# A minibinder against a GNAT-family acetyltransferase: mutations at the modelled interface

## The target surface and the starting design

The surface covered by the binder was a mixed one, with greasy and aromatic side chains lying among charged ones on helices, strands and loops. It belongs to a GNAT-family acetyltransferase from Pseudonocardiaceae, of which the sequence shown may be a single domain. Enzymes of this family transfer an acetyl group from acetyl-CoA to their substrates.

Target sequence: MVVRPIEEADRIVVGRLVLELQHAHTAVAHGEVFFPASLPGFLVEQQDRVLGLLTYATSGPVMEIVTIDALRRGRGVGSSLVDAAVLRARELGCTRIRLTTTNDNLDAMRFYQRRGFKLAALRPDAVRESRRLKPEIPVVGDYGIPITDELDLERRVSIR

Starting minibinder, 76 residues: MKKKLYGFLLINFFKNGKTKKFYSAFGSKKKNLTKEELKEILKKELEKESTQLIIKKYAEKHNVELVSITFEFEEE

Modelled complex:
Amino acid sequence: MVVRPIEEADRIVVGRLVLELQHAHTAVAHGEVFFPASLPGFLVEQQDRVLGLLTYATSGPVMEIVTIDALRRGRGVGSSLVDAAVLRARELGCTRIRLTTTNDNLDAMRFYQRRGFKLAALRPDAVRESRRLKPEIPVVGDYGIPITDELDLERRVSIR
Amino acid sequence: MKKKLYGFLLINFFKNGKTKKFYSAFGSKKKNLTKEELKEILKKELEKESTQLIIKKYAEKHNVELVSITFEFEEE
């Protein structure tokens, strides 16, 4: 299992993966638009198969995880991607890693909190604005929960 | 047996005398589509107000100018 940076030749593959996984992450958060296939990030590969994807954007001291997906559970794929993002954040001089998810995505909240992320913000009804940009966002999401709100999770990056 | 066909918008922006290429995940994974049919679907997606708003908002935020949009296809 190999974690490697996304390269220019991977852009179509990344775009295809994001499309196929359609419930993993949105390209719209906190009123901002992202094109995941054009962002830096990491792939996890094994035997010519992609097992996971992470894309990120940076703004000053903050790295934002834009998309993250593990296609195969129980292999440490998600943890390996987060570890690579942390290391990259240090290299870039970032002091924090942040992500936005929606209120229905309980699995993401569990995953990140177990890995040292803390709830940092709640934006009630923020998904209404996101639907102006992405009207295909479903009304009902994970576990039958209506998708209405954005939540931020955040972790500090140790320079040590 | 027909393969899944994926289509994407390739969005090209210009900034500071250089062209920057961006790949959009706009596309369709419907079965039994030809490239021509999928291209028409992508043209309709590009024409949507939400898509135009996304491109405009991105260009404004990043202070870039749209140069061209082309289509890319990938078969399963």
């Amino acid at each position: 299992m190999v974690v490697r940076p996304i390269e220019e030749a991977d852009r179509i593959v990344v775009g295809r993966l994001v499309l196929e996984l359609q419930h993993a992450h949105t390209a719209v958060a906190h009123g901002e638009v992202f094109f995941p296939a054009s962002l830096p990030g990491f792939l996890v590969e094994q035997q010519d198969r992609v097992l996971g994807l992470l894309t990120y954007a940076t703004s000053g001291p903050v790295m934002e995880i834009v998309t993250i997906d593990a296609l195969r559970r129980g292999r440490g794929v998600g943890s390996s991607l987060v570890d690579a993002a942390v290391l990259r954040a240090r290299e870039l001089g970032c002091t924090r890693i942040r992500l936005t998810t929606t209120n229905d995505n309980l699995d993401a909240m569990r995953f990140y909190q177990r890995r040292g992320f803390k709830l940092a913000a709640l934006r009630p009804d923020a998904v209404r604005e996101s639907r102006r940009l992405k009207p295909e966002i479903p009304v009902v999401g994970d576990y039958g929960i209506p998708i209405t709100d954005e939540l931020d999770l955040e972790r500090r990056v140790s320079i040590r | 047996m027909k393969k899944k066909l994926y289509g994407f918008l390739l969005i090209n922006f210009f900034k500071n005398g250089k062209t920057k290429k961006f790949y959009s995940a706009f596309g369709s994974k419907k079965k039994n589509l030809t490239k021509e049919e999928l291209k028409e679907i992508l043209k309709k997606e590009l024409e949507k107000e939400s898509t135009q708003l996304i491109i405009k908002k991105y260009a404004e935020k990043h202070n870039v100018e749209l140069v061209s949009i082309t289509f890319e296809f990938e078969e399963e």

The nonpolar part of the target site included I12, L19, V33, F35 and L133. Around it lay the positive R11, R16 and R132 and the negative E8, E32 and E136. The binder met this surface with three strands and its second helix. Structures and binding effects alike were computed by a model, not measured.

Each variant was compared with the parent sequence, meaning the best design so far.

## Y to K at position 6

Y6 sits on the binder's first strand. In the starting design it packed against target residues R16, L19 and E20 and hydrogen-bonded to E20. The mutation replaced this aromatic residue with a flexible, positively charged one.

The modelled interaction became far weaker, and the parent sequence was kept. K6 could not be placed reliably against the target. Its positive charge near the target's R16 probably counted against it, despite E20 being close by.

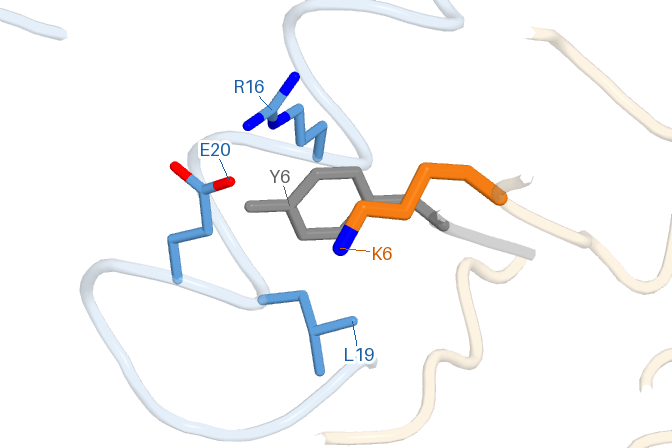
Close-up of Y to K at position 6, with the old side chain in gray, the new one in orange and target residues R16, L19 and E20 in blue. In every panel, a dashed line is a polar contact in that particular model; the text counts only contacts that most of the models share.

## I to S at position 54 and E to V at position 74

I54, on the second helix, packed on target residues V33, F35 and L133. E74, on the third strand, lay against the target's I12. One mutation made a nonpolar residue small and polar; the other made a charged residue nonpolar.

Predicted binding improved, and both mutations were carried forward. S54 kept contact with V33 and hydrogen-bonded to the backbone of L133, while V74 still packed on I12. Valine is likely a better match than glutamate for an isoleucine, but the pair was tested together and the gain cannot be divided.

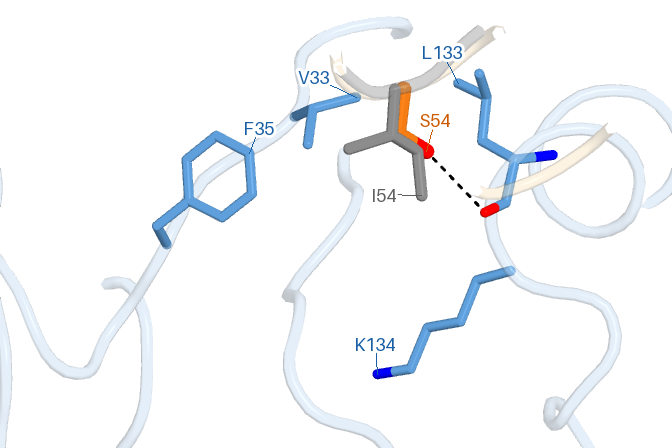
Close-up of I to S at position 54, with target residues V33, F35, L133 and K134.

## S to A at position 24

S24, on the second strand, packed on the target's F35. The mutation removed only its hydroxyl group.

By the model, the variant was about as likely to bind as the parent sequence, which stayed in place. A24 still packed on F35, so the hydroxyl seemed to matter little in this setting.

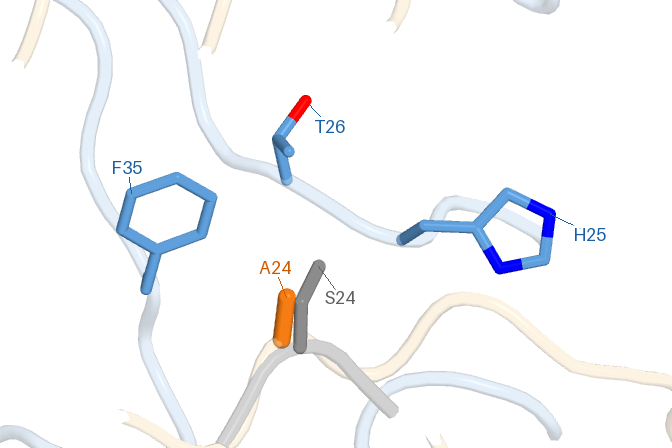
Close-up of S to A at position 24, with target residues H25, T26 and F35.

## K to R at position 48

K48, in a loop, came only marginally near the target's E136. Arginine kept the positive charge on a larger side chain.

Predicted binding was essentially unchanged, and the mutation was not adopted. R48 did form a salt bridge with E136, but this brought no visible benefit, perhaps because lysine already supplied a positive charge there.

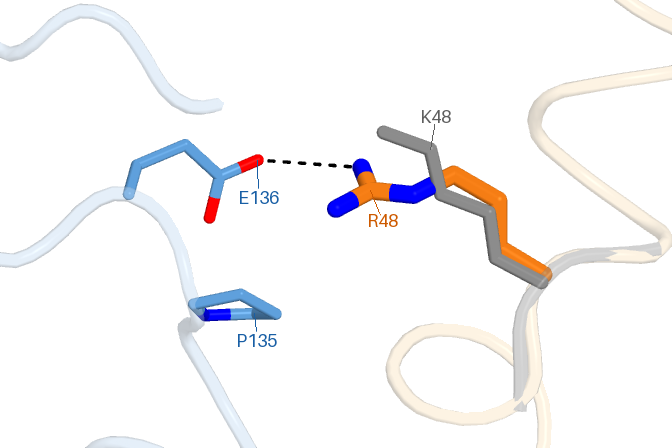
Close-up of K to R at position 48, with target residues P135 and E136.

## K to Y at position 29 and L to S at position 53

K29, in a loop, packed on the target's E20. L53, on the second helix, packed on the target's R132 and L133. The first mutation exchanged charge for an aromatic ring, and the second exchanged a nonpolar side chain for a small polar one.

The variant scored far below the parent sequence, which was retained. Neither new side chain had a dependable position in the model. Serine offers less nonpolar surface to L133, a plausible part of the loss, though the two mutations were not separated.

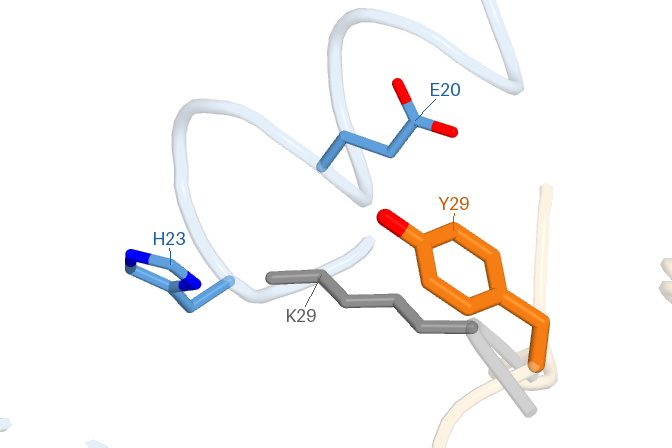
Close-up of K to Y at position 29, with target residues E20 and H23.

## L to Y at position 53, Y to P at position 58 and E to L at position 76

L53 again packed on the target's R132 and L133. Y58, also on the second helix, packed on F35, and E76, on the third strand, formed a salt bridge with R16. All three were replaced at once.

These changes were expected to hurt binding badly, and none was kept. The model gave no trustworthy placement for any of the new residues. Proline is generally a poor fit within a helix, which may have contributed, but the share of each mutation is unknown.

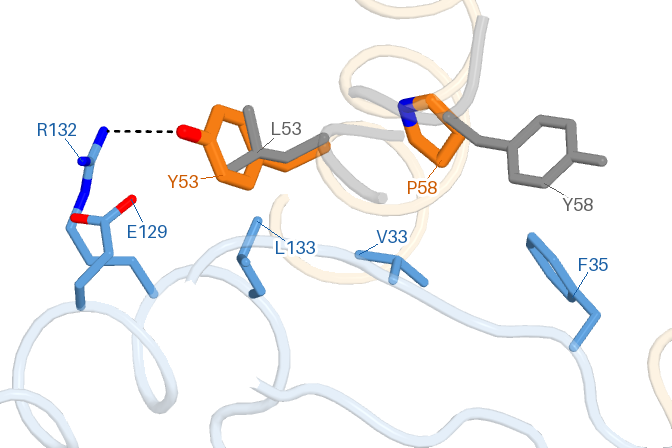
Close-up of L to Y at position 53 and Y to P at position 58, with target residues V33, F35, E129, R132 and L133.

## Y to F at position 6 and F to Y at position 22

Y6 now packed on the target's R16, and F22, on the second strand, packed on S38. The two mutations removed a hydroxyl at one position and added one at the other.

The variant scored about level with the parent sequence, which remained the reference. F6 packed on R16 and E20, and Y22 on F35 and S38. Both positions kept an aromatic ring, which may be why so little changed.

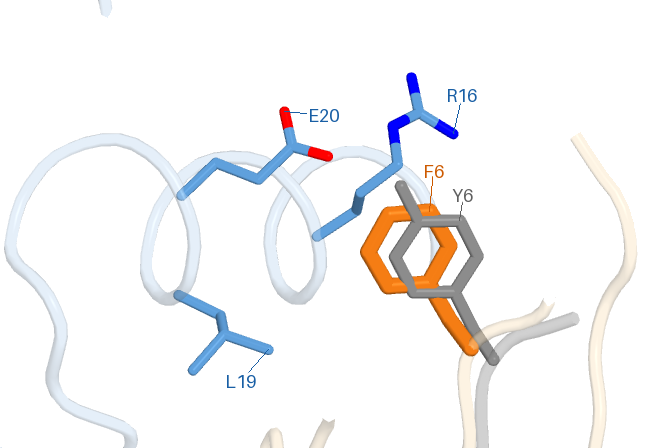
Close-up of Y to F at position 6, with target residues R16, L19 and E20.

## Y to N at position 6 and V to I at position 74

Y6 packed on the target's R16 and V74 on its I12. Asparagine is smaller and polar; isoleucine is slightly larger than valine and equally nonpolar.

No real change in binding was predicted, and the parent sequence stood. N6 packed on I12 and hydrogen-bonded to R16, while I74 kept its contact with I12. Polar contact with R16 may have made up for the lost ring.

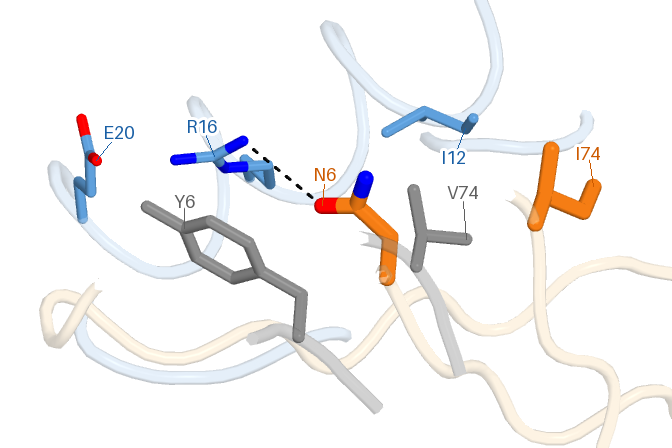
Close-up of Y to N at position 6 and V to I at position 74, with target residues I12, R16 and E20.

## E to K at position 47 and L to K at position 53

E47, on the first helix, had no steady contact with the target. L53 packed on the target's R132 and L133. Both positions became positively charged.

The modelled interaction was much weaker, so neither mutation was taken up. Neither lysine was confidently positioned. At position 53, a positive charge beside R132 is a likely source of trouble, although the variant does not isolate it.

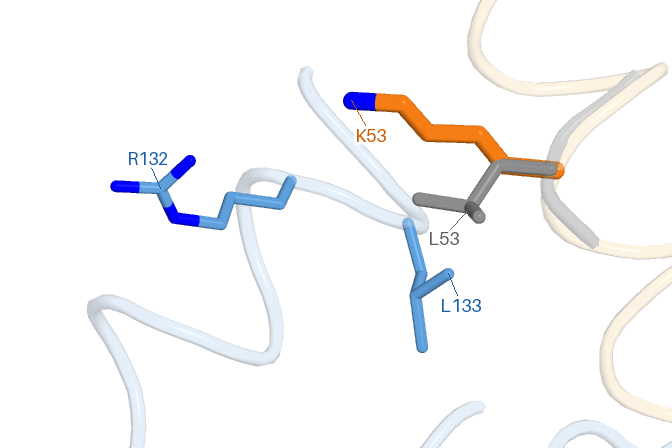
Close-up of L to K at position 53, with target residues R132 and L133.

## S to F at position 50 and E to I at position 76

S50, on the second helix, packed on the target's L133 and P135. E76 held its salt bridge with R16. A small residue became a bulky aromatic one, and a charged residue became nonpolar.

By the model, this variant was far less likely to bind, and the parent sequence was unchanged. Neither replacement settled into a reliable position. Phenylalanine may simply have been too large for the place serine occupied, but the loss of charge at position 76 came with it.

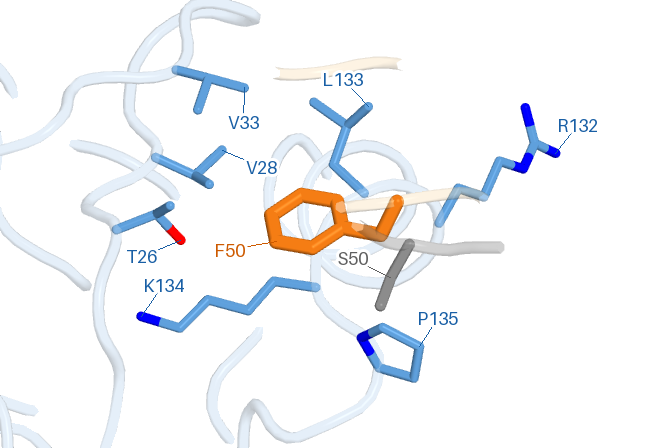
Close-up of S to F at position 50, with target residues T26, V28, V33, R132, L133, K134 and P135.

## F to V at position 22, G to A at position 27 and E to L at position 76

F22 packed on the target's S38, G27 made only marginal contact with L19, and E76 was salt-bridged to R16. The mutations trimmed a ring, added a methyl group and replaced a charge with a nonpolar side chain.

Binding was predicted to improve, and all three mutations entered the parent sequence. V22 packed on the target's F35, and L76 on I12, while A27 still hardly met L19. Elsewhere, the binder's K61 gained a salt bridge with E32. Leucine's nonpolar match to I12 may have outweighed the lost salt bridge to R16, but the three effects remain entangled.

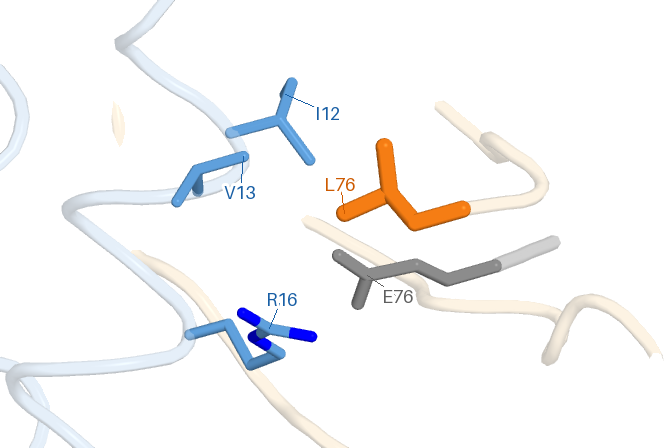
Close-up of E to L at position 76, with target residues I12, V13 and R16.

## V to F at position 22, F to K at position 26 and S to I at position 54

V22 packed on the target's F35, and F26, also on the second strand, on H25. S54 packed on V33 and hydrogen-bonded to the backbone of L133. Two of these mutations restored starting residues; the third introduced a positive charge.

The variant scored below the parent sequence and was set aside. F22 packed on the target's R11 and I12, K26 on L19 and H23 with a hydrogen bond to the backbone of H23, and I54 on T26, V33, F35 and L133. These contacts look favorable, so they do not explain the decline. The loss of the salt bridge between the binder's K61 and the target's E32 may have played a part.

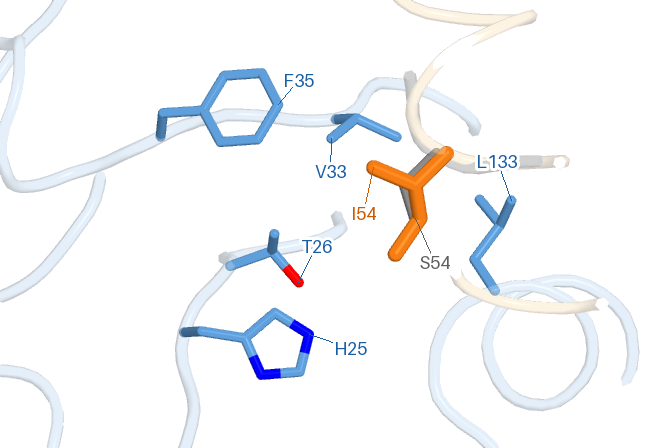
Close-up of S to I at position 54, with target residues H25, T26, V33, F35 and L133.

## F to Y at position 26

F26 packed on the target's H25. Tyrosine kept the ring and added a hydroxyl.

Predicted binding held steady, and phenylalanine stayed in the parent sequence. Y26 left H25 and only grazed L19, while the binder's Y6 gained a hydrogen bond to E20. Keeping an aromatic side chain was probably enough to avoid a penalty.

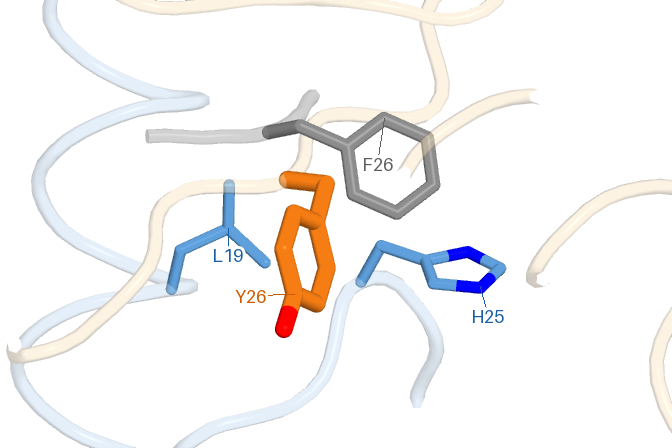
Close-up of F to Y at position 26, with target residues L19 and H25.

## S to A at position 24, in the updated parent sequence

The same mutation was made again, now alongside V22, A27 and L76. Here S24 hydrogen-bonded to the target's H25 as well as packing on F35.

This time the modelled interaction became far stronger, and A24 was carried forward. It kept its contact with F35 but gave up the hydrogen bond. The binder's F8 gained contact with R11, and Y23 with A37 and S38. A nonpolar alanine suits F35, yet that was equally true when the mutation made no difference, so the contacts do not fully explain the large gain. It appears to depend on the surrounding sequence.

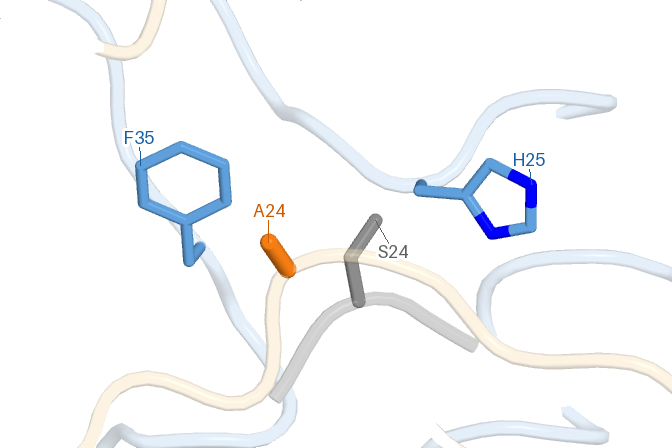
Close-up of S to A at position 24, with target residues H25 and F35.

## Y to L at position 58

Y58 packed on the target's F35. Leucine remained nonpolar but lacked the aromatic ring.

The mutation was expected to hurt binding severely, and the parent sequence was kept. L58 still packed on F35, but the binder's L53 lost contact with R132, and F8 with R11. As this was a single mutation, the loss suggests that the tyrosine ring itself was valuable opposite F35.

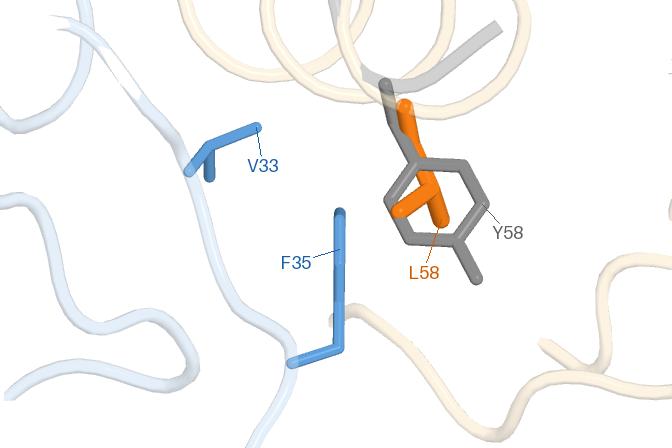
Close-up of Y to L at position 58, with target residues V33 and F35.

## Y to F at position 6

Y6 now packed on the target's I12. The mutation again removed its hydroxyl, this time with no other change.

Binding was predicted to be much the same, and Y6 remained. F6 packed on R16 instead, and the binder's Y23 lost contact with A37 and S38. The hydroxyl seems dispensable, as the ring was retained.

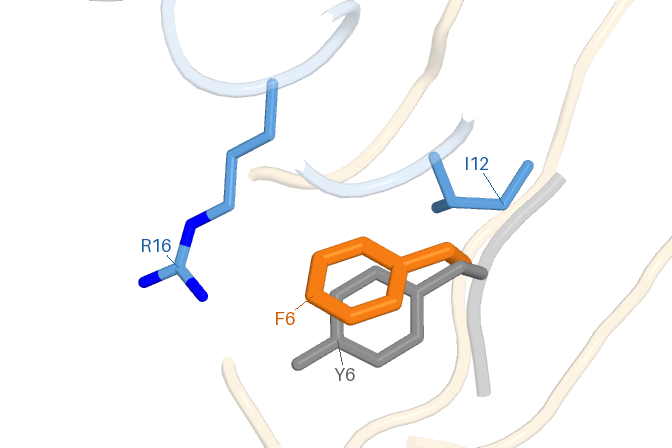
Close-up of Y to F at position 6, with target residues I12 and R16.

## L to F at position 76

L76 packed on the target's I12. Phenylalanine was also nonpolar, but bulkier and aromatic.

The variant scored below the parent sequence, and leucine was kept. F76 still packed on I12, so the contact itself survived. The larger ring may have fitted less comfortably there.

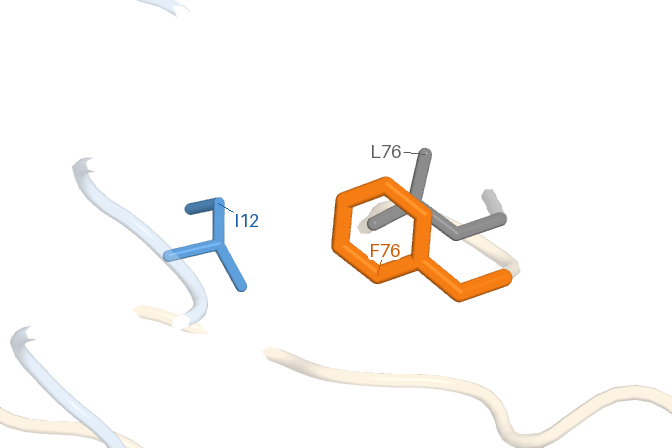
Close-up of L to F at position 76, with target residue I12.

## A to L at position 24, A to P at position 25 and F to I at position 26

These neighbors lie on the second strand. A24 packed on the target's F35 and A25 on H25. F26 packed on I12, G15 and R16, and its backbone hydrogen-bonded to H25.

Predicted binding was sharply reduced, and all three mutations were rejected. L24 packed on H25 and F35, and P25 on G15 and H25, but I26 hardly reached L19 and the backbone hydrogen bond was gone. Proline is usually ill suited to a strand and may have disturbed this one, though the mutations were not tested apart.

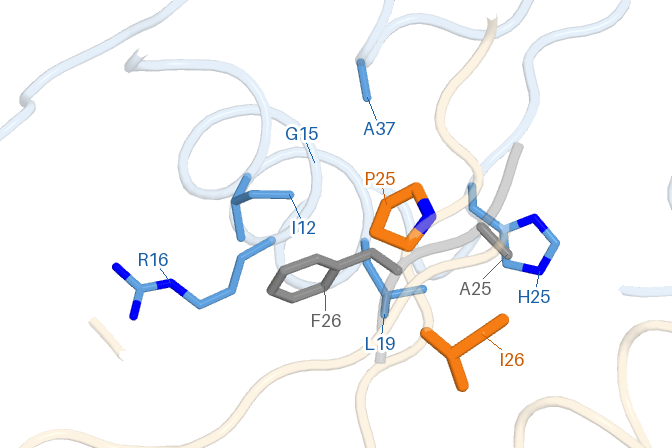
Close-up of F to I at position 26 and A to P at position 25, with target residues I12, G15, R16, L19, H25 and A37.

## The best design

The best design was the parent sequence reached when S24 became A24 for the second time. It differed from the start by S54, V74, V22, A27, L76 and A24, and its predicted binding was far better.

Final sequence: MKKKLYGFLLINFFKNGKTKKVYAAFASKKKNLTKEELKEILKKELEKESTQLSIKKYAEKHNVELVSITFEFVEL

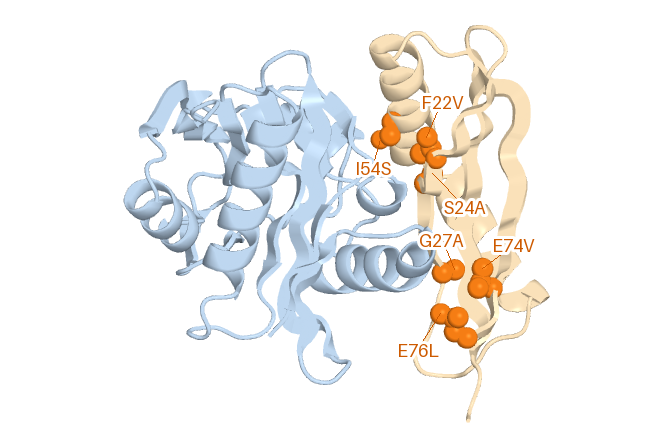
The whole final complex, with the target in pale blue, the binder in pale orange and the side chains that differ from the start as orange spheres.

## What this target wants from a binder

The predictions favor a tyrosine at position 58, facing the target's F35. Leucine alone was heavily penalized there, and proline appeared in another poor variant. They also favor leucine at position 53, against R132 and L133. Serine, tyrosine and lysine all coincided with large losses, though always beside other mutations.

Near the target's I12, nonpolar side chains look suitable. Valine and isoleucine both served at position 74, and leucine was preferred to phenylalanine at position 76. Leucine's advantage over glutamate there is less certain, since that change was tested only in combinations, with mixed results.

On the second strand, a small nonpolar alanine is favored at position 24, but its benefit depended on the rest of the sequence. Valine at position 22 and alanine at position 27 arrived in an improved combination, so their separate worth is unknown. An aromatic residue at position 26 is the safer choice.

On the second helix, small serines are favored at positions 50 and 54, again with the doubt that comes from combined mutations. Position 6 accepted tyrosine, phenylalanine and, in combination, asparagine, but lysine near R16 is best avoided. At position 48, lysine and arginine were equivalent.

The final model also shows a salt bridge from the binder's K61 to the target's E32 and a hydrogen bond from Y23 to E8. Neither binder residue was mutated, so keeping them is a cautious choice, not a tested rule.